Student: Which surface of the target, a GntR family transcriptional regulator from Bacillales, does this nanobody cover?

The target is: MKVNLNDQIPIFIQIADMIKDAVVEGGIKEGEQIPSTTELSDFYSINRATAQKGVGILVDEGIVEKRRGIGVFVAPEARSKLLKDRMEDFSKTYIQSLVEEAKRLEMSKEELLKRVSEHYEDY

The starting nanobody is: QWQLVESGGGLVQAGGSLRLSCTASGFIVENADNGWYRQTAGNEREWVAFILGRSTTNYADSVKGRFTISRDNAKNTVYLQMNSLKPEDTAVYYCAALDRYLQRLSWGQGTPVTVSS

Tutor: It covers the target's loop at Q8 to P10 and helical surfaces around F12, I13, K53, I57 and R86 to Y94. Numbering is sequential along each chain, with no antibody scheme, and residues are the binder's unless assigned to the target. Every structure and effect on binding here is a computed guess, presumably a sensible one, and nothing is measured. Each round edits the best design so far, called the template.

Student: Round 1 makes N31→D in CDR1 and L98→N in CDR3. N31 rests against target K92, and L98 against target I9. What happens?

Tutor: The pair ranks worse, and the binder has no reliable placement. A polar amide may be a poor partner for isoleucine, but neither edit is tested separately.

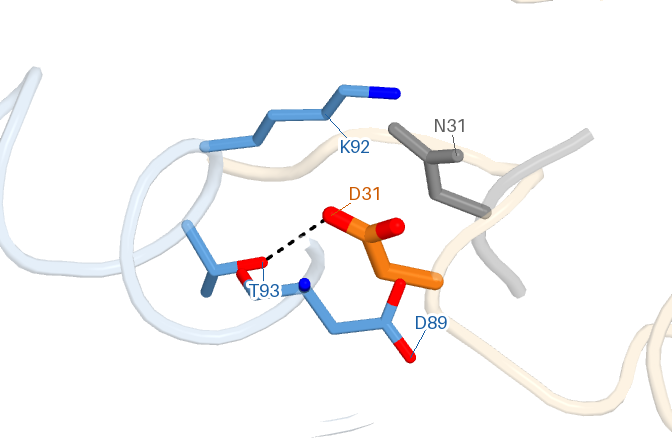
N31→D is shown near target D89, K92 and T93, with the old side chain gray, the new one orange and target residues blue. The close-ups each come from a single predicted structure, whose polar contacts are dashed; a bond that most other predictions lack is treated as absent in the text.

Student: What about Y101→F? This CDR3 tyrosine lies against target D89, F90 and Y94 and hydrogen-bonds to the target backbone at R86 and F90.

Tutor: Predicted affinity is lower, and the pose becomes uncertain. Phenylalanine lacks only the hydroxyl, so those hydrogen bonds probably help seat the starting design.

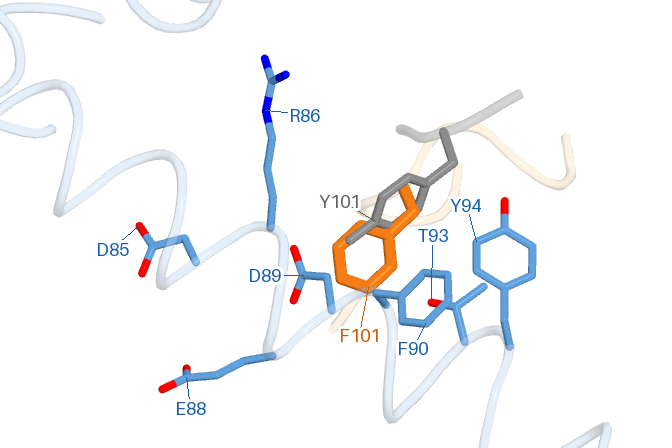
Y101→F is laid onto the template's pose near target R86, D89, F90 and Y94.

Student: L105 in CDR3 touches target Q8 and I9. How does L105→N fare?

Tutor: It is computed to be unfavorable. No dependable complex emerges, which suggests that this target loop needs leucine's nonpolar cover.

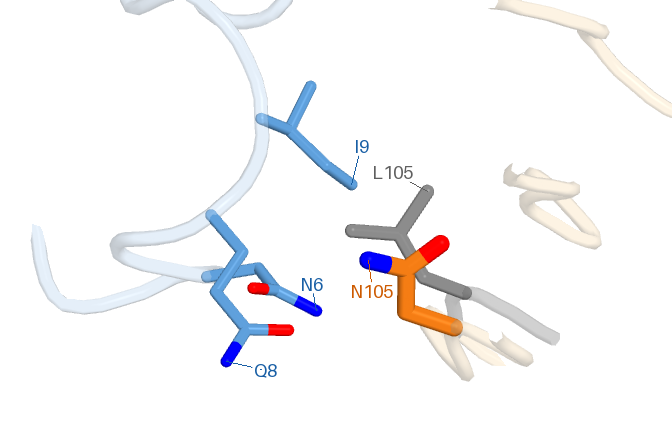
L105→N appears beside target N6, Q8 and I9.

Student: Round 4 pairs Y59→T in CDR2 with L102→F in CDR3. The backbone of Y59 hydrogen-bonds to target K53, and L102 grazes target Y94.

Tutor: It ranks about the same, so the template stays. T59 keeps the bond, which needs no particular side chain. F102 settles against target Y94, without an evident net benefit.

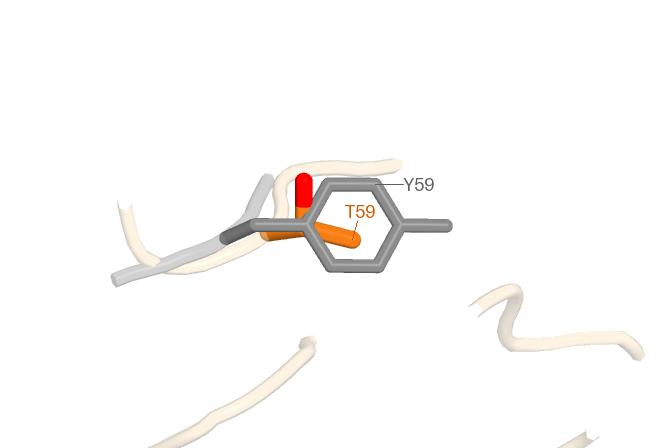
Y59→T is shown with no target residue near enough to draw.

Student: And Y59→F alone, at that same backbone contact with target K53?

Tutor: Predicted affinity is essentially unchanged, and the edit is not kept. The backbone bond persists, so this hydroxyl appears dispensable, unlike that of Y101.

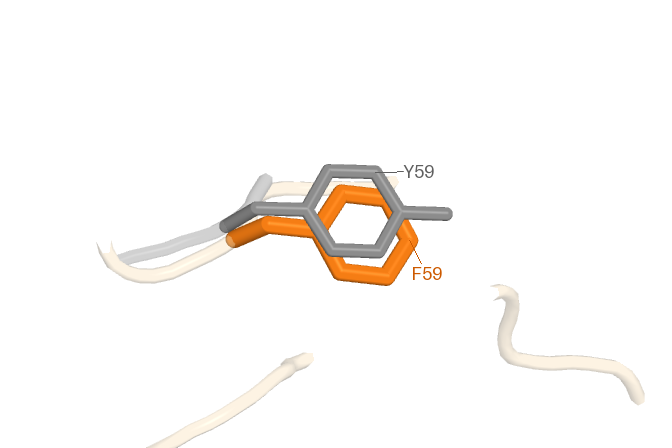
Y59→F has no target residue within drawing distance.

Student: Round 6 combines N31→W, at target K92, with L52→E in CDR2, where leucine meets target I13 and I57.

Tutor: Together they are expected to reduce affinity, and the binding pose is unresolved. Burying a carboxylate between two isoleucines is probably costly, though the bulky tryptophan could also contribute.

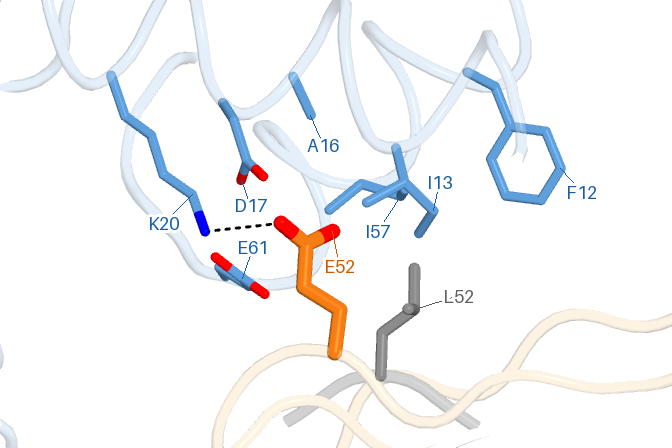
L52→E is shown with target residues including I13, D17 and I57.

Student: What of F50→L, Y59→I and L105→R? F50 in CDR2 covers target P10 and I13, Y59 has its backbone bond to target K53, and L105 touches target Q8 and I9.

Tutor: The trio ranks worse, with no trustworthy pose. Shrinking one hydrophobic contact and charging another may undermine the grip on the target loop, although the effects cannot be separated.

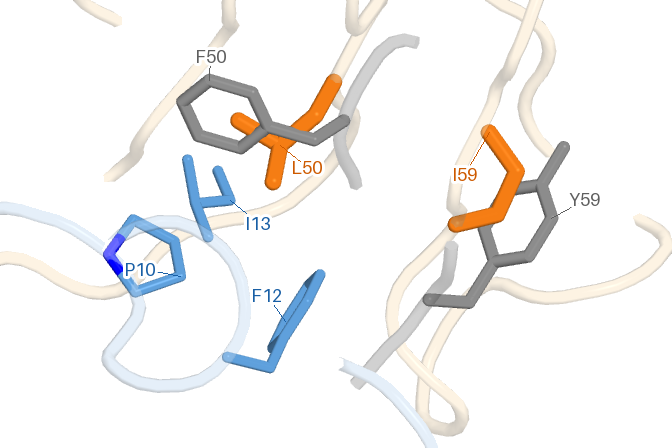
F50→L and Y59→I appear with target P10, F12 and I13.

Student: Round 8 makes N31→D, again at target K92, and L52→M, at target I13 and I57.

Tutor: This is computed to be unfavorable, and the binder cannot be placed with confidence. Methionine is still hydrophobic, so leucine's branched shape may matter, or the aspartate may be responsible.

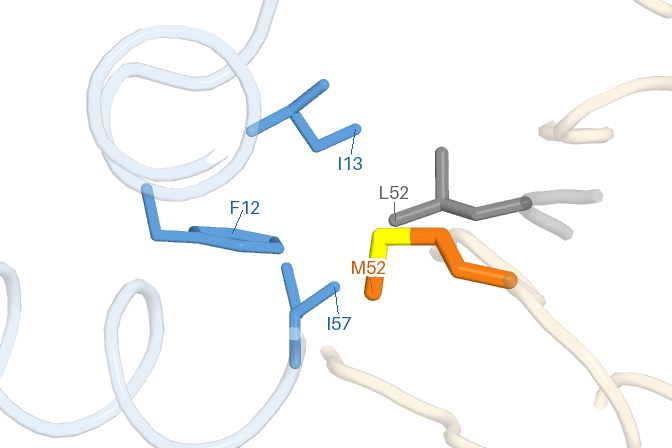
L52→M sits near target F12, I13 and I57.

Student: Q103 in CDR3 only brushes target K2, N6, I9 and D17. What does Q103→R do?

Tutor: It is expected to enhance affinity, and this design becomes the template. R103 forms a salt bridge with target D17, while R100 gains packing against target D89, and framework W107 against target Q8. The long cationic side chain probably turns a loose contact into an anchor.

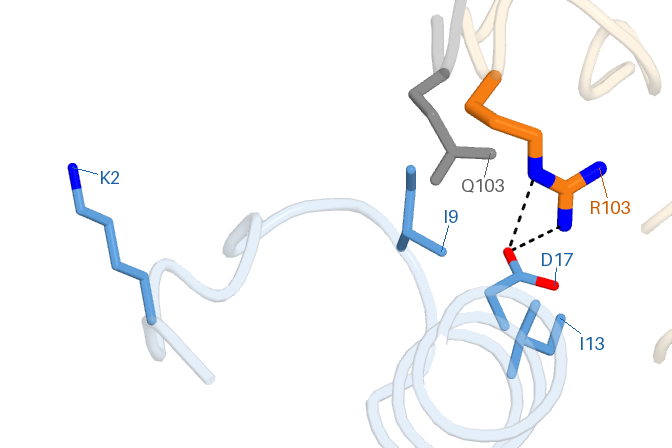
Q103→R is drawn with target K2, I9, I13 and D17.

Student: Round 10 makes L98→I, at target I9, and R103→N, at the bridge to target D17.

Tutor: Predicted affinity is lower. I98 touches target I9 and I13, and N103 makes a backbone hydrogen bond to target N6. However, the bridge disappears, R100 loses its packing against target D89, and binder D33 lies near the like-charged target D17. Leaving that acid unpaired is a plausible cause.

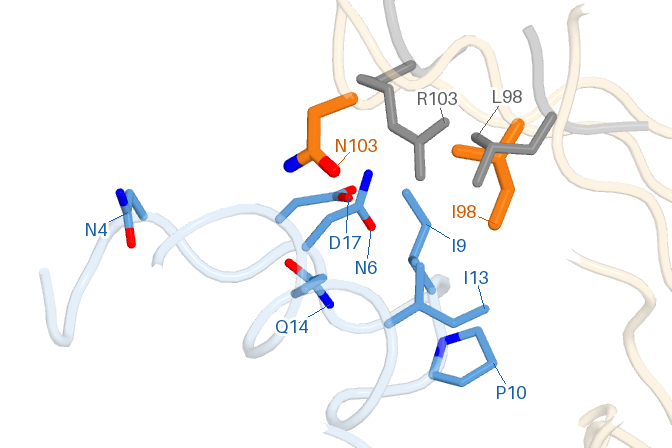
R103→N and L98→I appear near target N6, I9, I13 and D17.

Student: How about L98→I, D99→Y and L105→M? L98 contacts target I9, D99 skims target T93, and L105 meets target Q8 and I9.

Tutor: That ranks far worse, and no credible pose remains. Three changes of shape within CDR3 may distort the loop, but no single edit can be blamed.

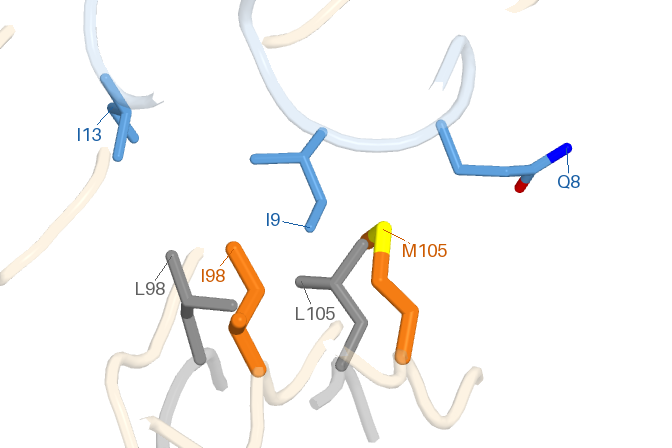
L105→M and L98→I are shown with target Q8, I9 and I13.

Student: Round 12 pairs T56→S in CDR2 with D99→N. T56 leans on target D60, and D99 hardly reaches target T93.

Tutor: The pair is computed to be favorable, and both edits enter the template. S56 hydrogen-bonds to target D60, and N99 to target T93. Either bond could help, as could removing a negative charge near an acidic surface.

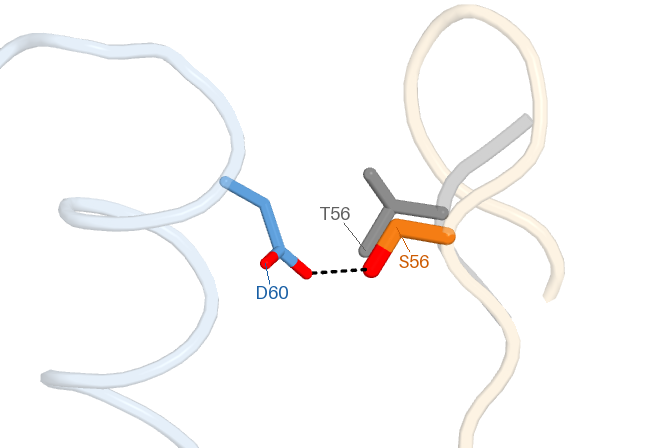
T56→S appears beside target D60.

Student: Then come N31→D, N58→Y and Y101→L. In this template N31 touches and hydrogen-bonds to target K92, N58 in CDR2 meets target F12, and Y101 rests on target D89, F90 and Y94.

Tutor: Predicted affinity is about level, so the template stays. D31 forms a salt bridge with target K92, and L101 adds target T93 to its contacts. Y58 touches target F12 and I57 and hydrogen-bonds to target D60, while S56 loses that bond. Gains and losses may cancel.

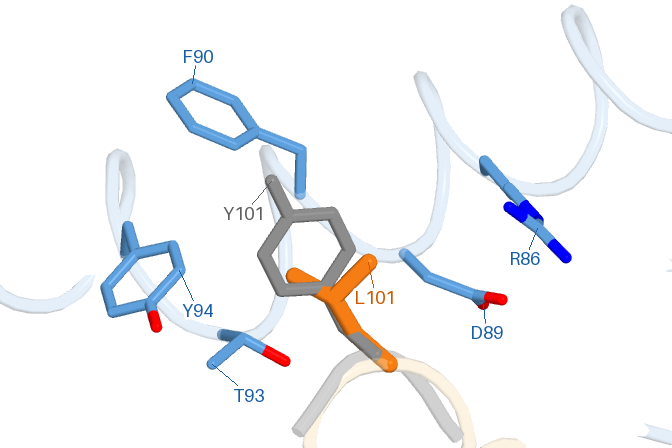
Y101→L is drawn among target R86, D89, F90, T93 and Y94.

Student: Round 14 makes N58→W, at target F12, and N99→L, at the hydrogen bond to target T93.

Tutor: These are expected to reduce affinity greatly. W58 spreads over target F12, K53, G56 and I57, but L99 has no lasting contact. The backbone bond from Y59 to target K53 goes, as does R100's packing against target D89. The lost polar contact at 99, or a shift forced by tryptophan, may outweigh the added packing.

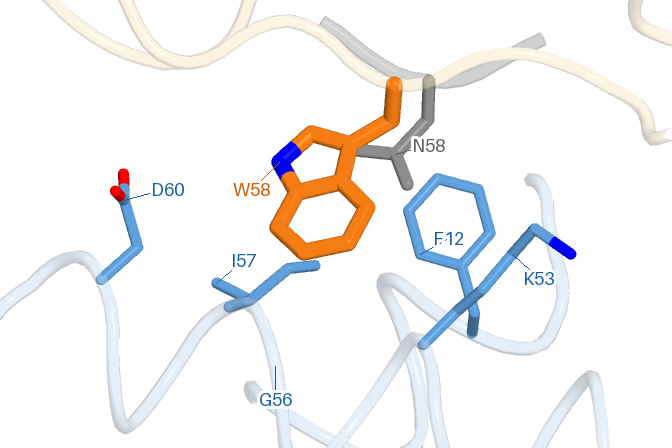
N58→W is shown with target F12, K53, G56, I57 and D60.

Student: What does Y101→L do alone, replacing the ring against target D89, F90 and Y94?

Tutor: It ranks worse. Leucine keeps those partners and adds target T93, but R100 stops packing against target D89. The broad ring probably fits better. This also suggests that N31→D, N58→Y or both offset a cost in round 13.

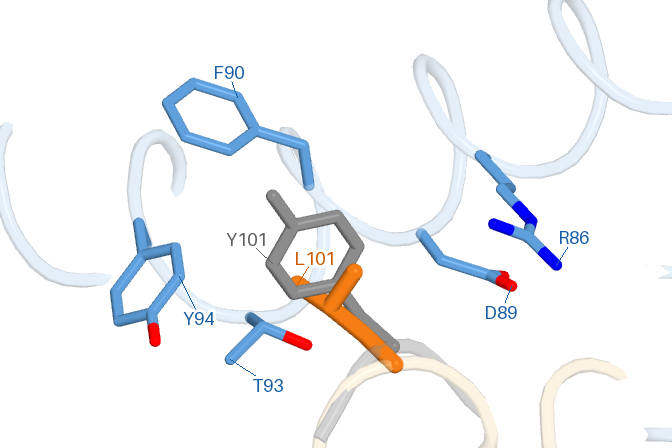
Y101→L sits near target R86, D89, F90, T93 and Y94.

Student: Round 16 combines that same Y101→L with I28→T and N58→D. I28 in CDR1 has no stable target contact, and N58 touches target F12.

Tutor: Predicted affinity is much lower. D58 gains a salt bridge with target K53, but Y59 loses its bond there, L101 lacks contact with target F90, and N31 stops packing against target K92. R100 now bridges to target D17, close to the like-charged target K20. The interface seems to rearrange at a cost that the new bridges do not repay.

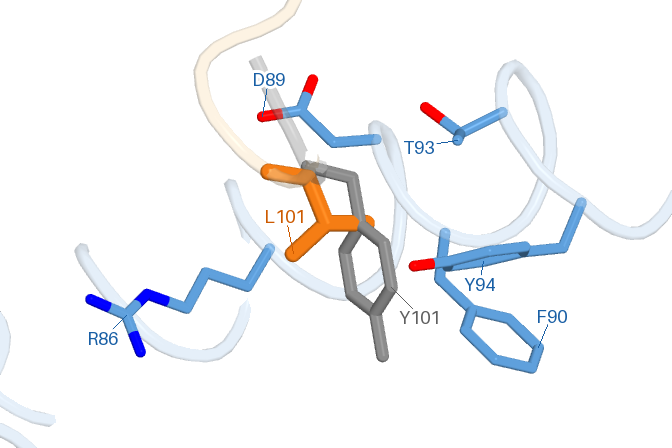
Y101→L appears with target R86, D89, F90, T93 and Y94.

Student: And I28→K, N31→H and R103→K? I28 has no regular partner, N31 bonds to target K92, and R103 pairs with target D17.

Tutor: The set is computed to be strongly unfavorable. K28 finds no steady partner, H31 only grazes target K92, and K103 pairs with target D21 instead. R54 also comes near the like-charged target K81. Lysine may not reproduce arginine's forked geometry, though the lost bond at 31 could matter too.

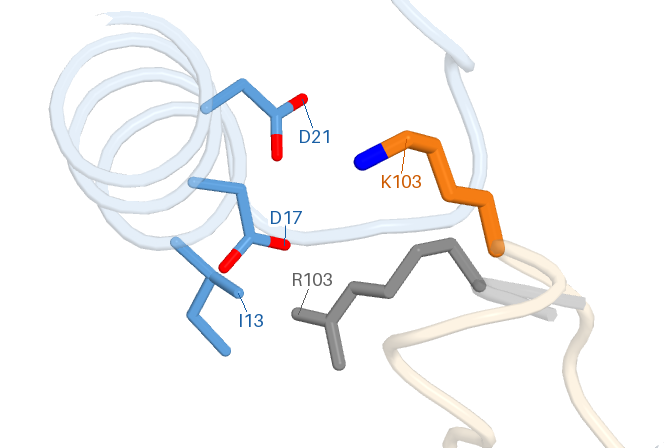
R103→K is drawn with target I13, D17 and D21.

Student: Round 18 makes E30→S, N58→Y and L98→R. E30 in CDR1 has no persistent target contact, N58 meets target F12, and L98 meets target I9.

Tutor: It ranks better, and all three edits are kept. S30 remains unengaged. Y58 lies against target F12 and I57 and hydrogen-bonds to target D60. R98 retains the contact with target I9 and bridges to target D17, while R103 adds a bridge to target D21, despite nearing the positive target R86. Tyrosine and arginine probably suit these sites because each combines packing with a polar tip, but neither edit is isolated.

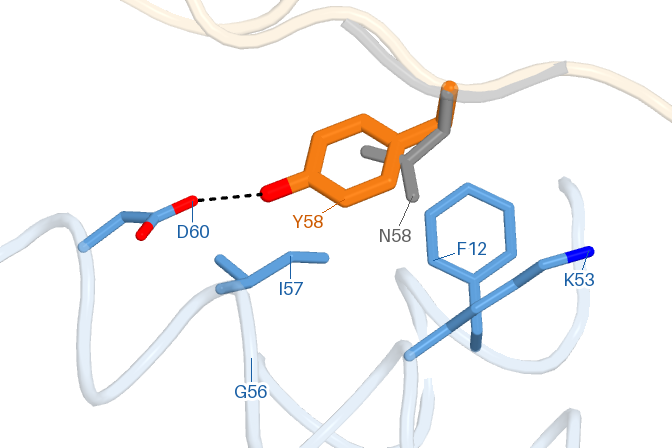
N58→Y appears among target F12, K53, G56, I57 and D60.

Student: Which design is best overall?

Tutor: That one, which ranks far better than the start and has a confidently predicted interface. It carries E30→S, T56→S, N58→Y, L98→R, D99→N and Q103→R.

Its sequence is: QWQLVESGGGLVQAGGSLRLSCTASGFIVSNADNGWYRQTAGNEREWVAFILGRSSTYYADSVKGRFTISRDNAKNTVYLQMNSLKPEDTAVYYCAARNRYLRRLSWGQGTPVTVSS

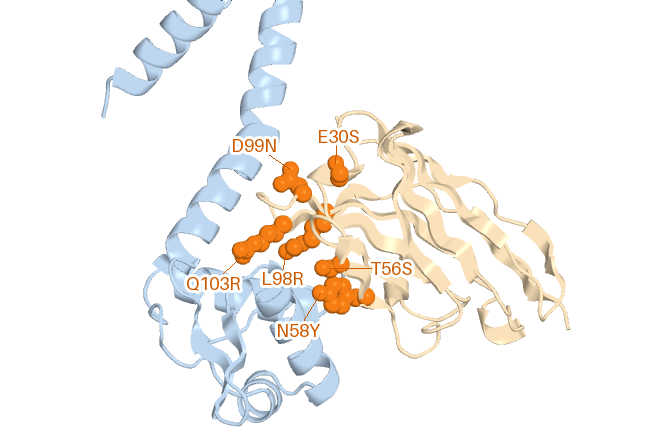
The whole final complex is shown with the target pale blue, the binder pale orange and the side chains that differ from the start as orange spheres.

Student: So what does this target want from a binder?

Tutor: The predictions favor a hydrophobic center, with W47, F50, L52 and L105 covering target I9, P10, F12, I13 and I57. Beside it, they favor arginines at 98 and 103 facing the acidic patch of target D17 and D21, with the clearest evidence for R103. Tyrosine suits 101, against target F90 and Y94, and apparently 58, where it reaches target D60. The best design also uses small amides at 31 and 99 to hydrogen-bond to target K92 and T93, whereas position 59 tolerates threonine or phenylalanine.

They argue against asparagine at 105 and against phenylalanine or leucine at 101. With less certainty, because the edits come in groups, they disfavor charges at 52 and 105, bulky residues at 99, tryptophan or aspartate at 58, and replacing R103. Extra contacts seem to raise predicted affinity mainly when the existing anchors stay in place.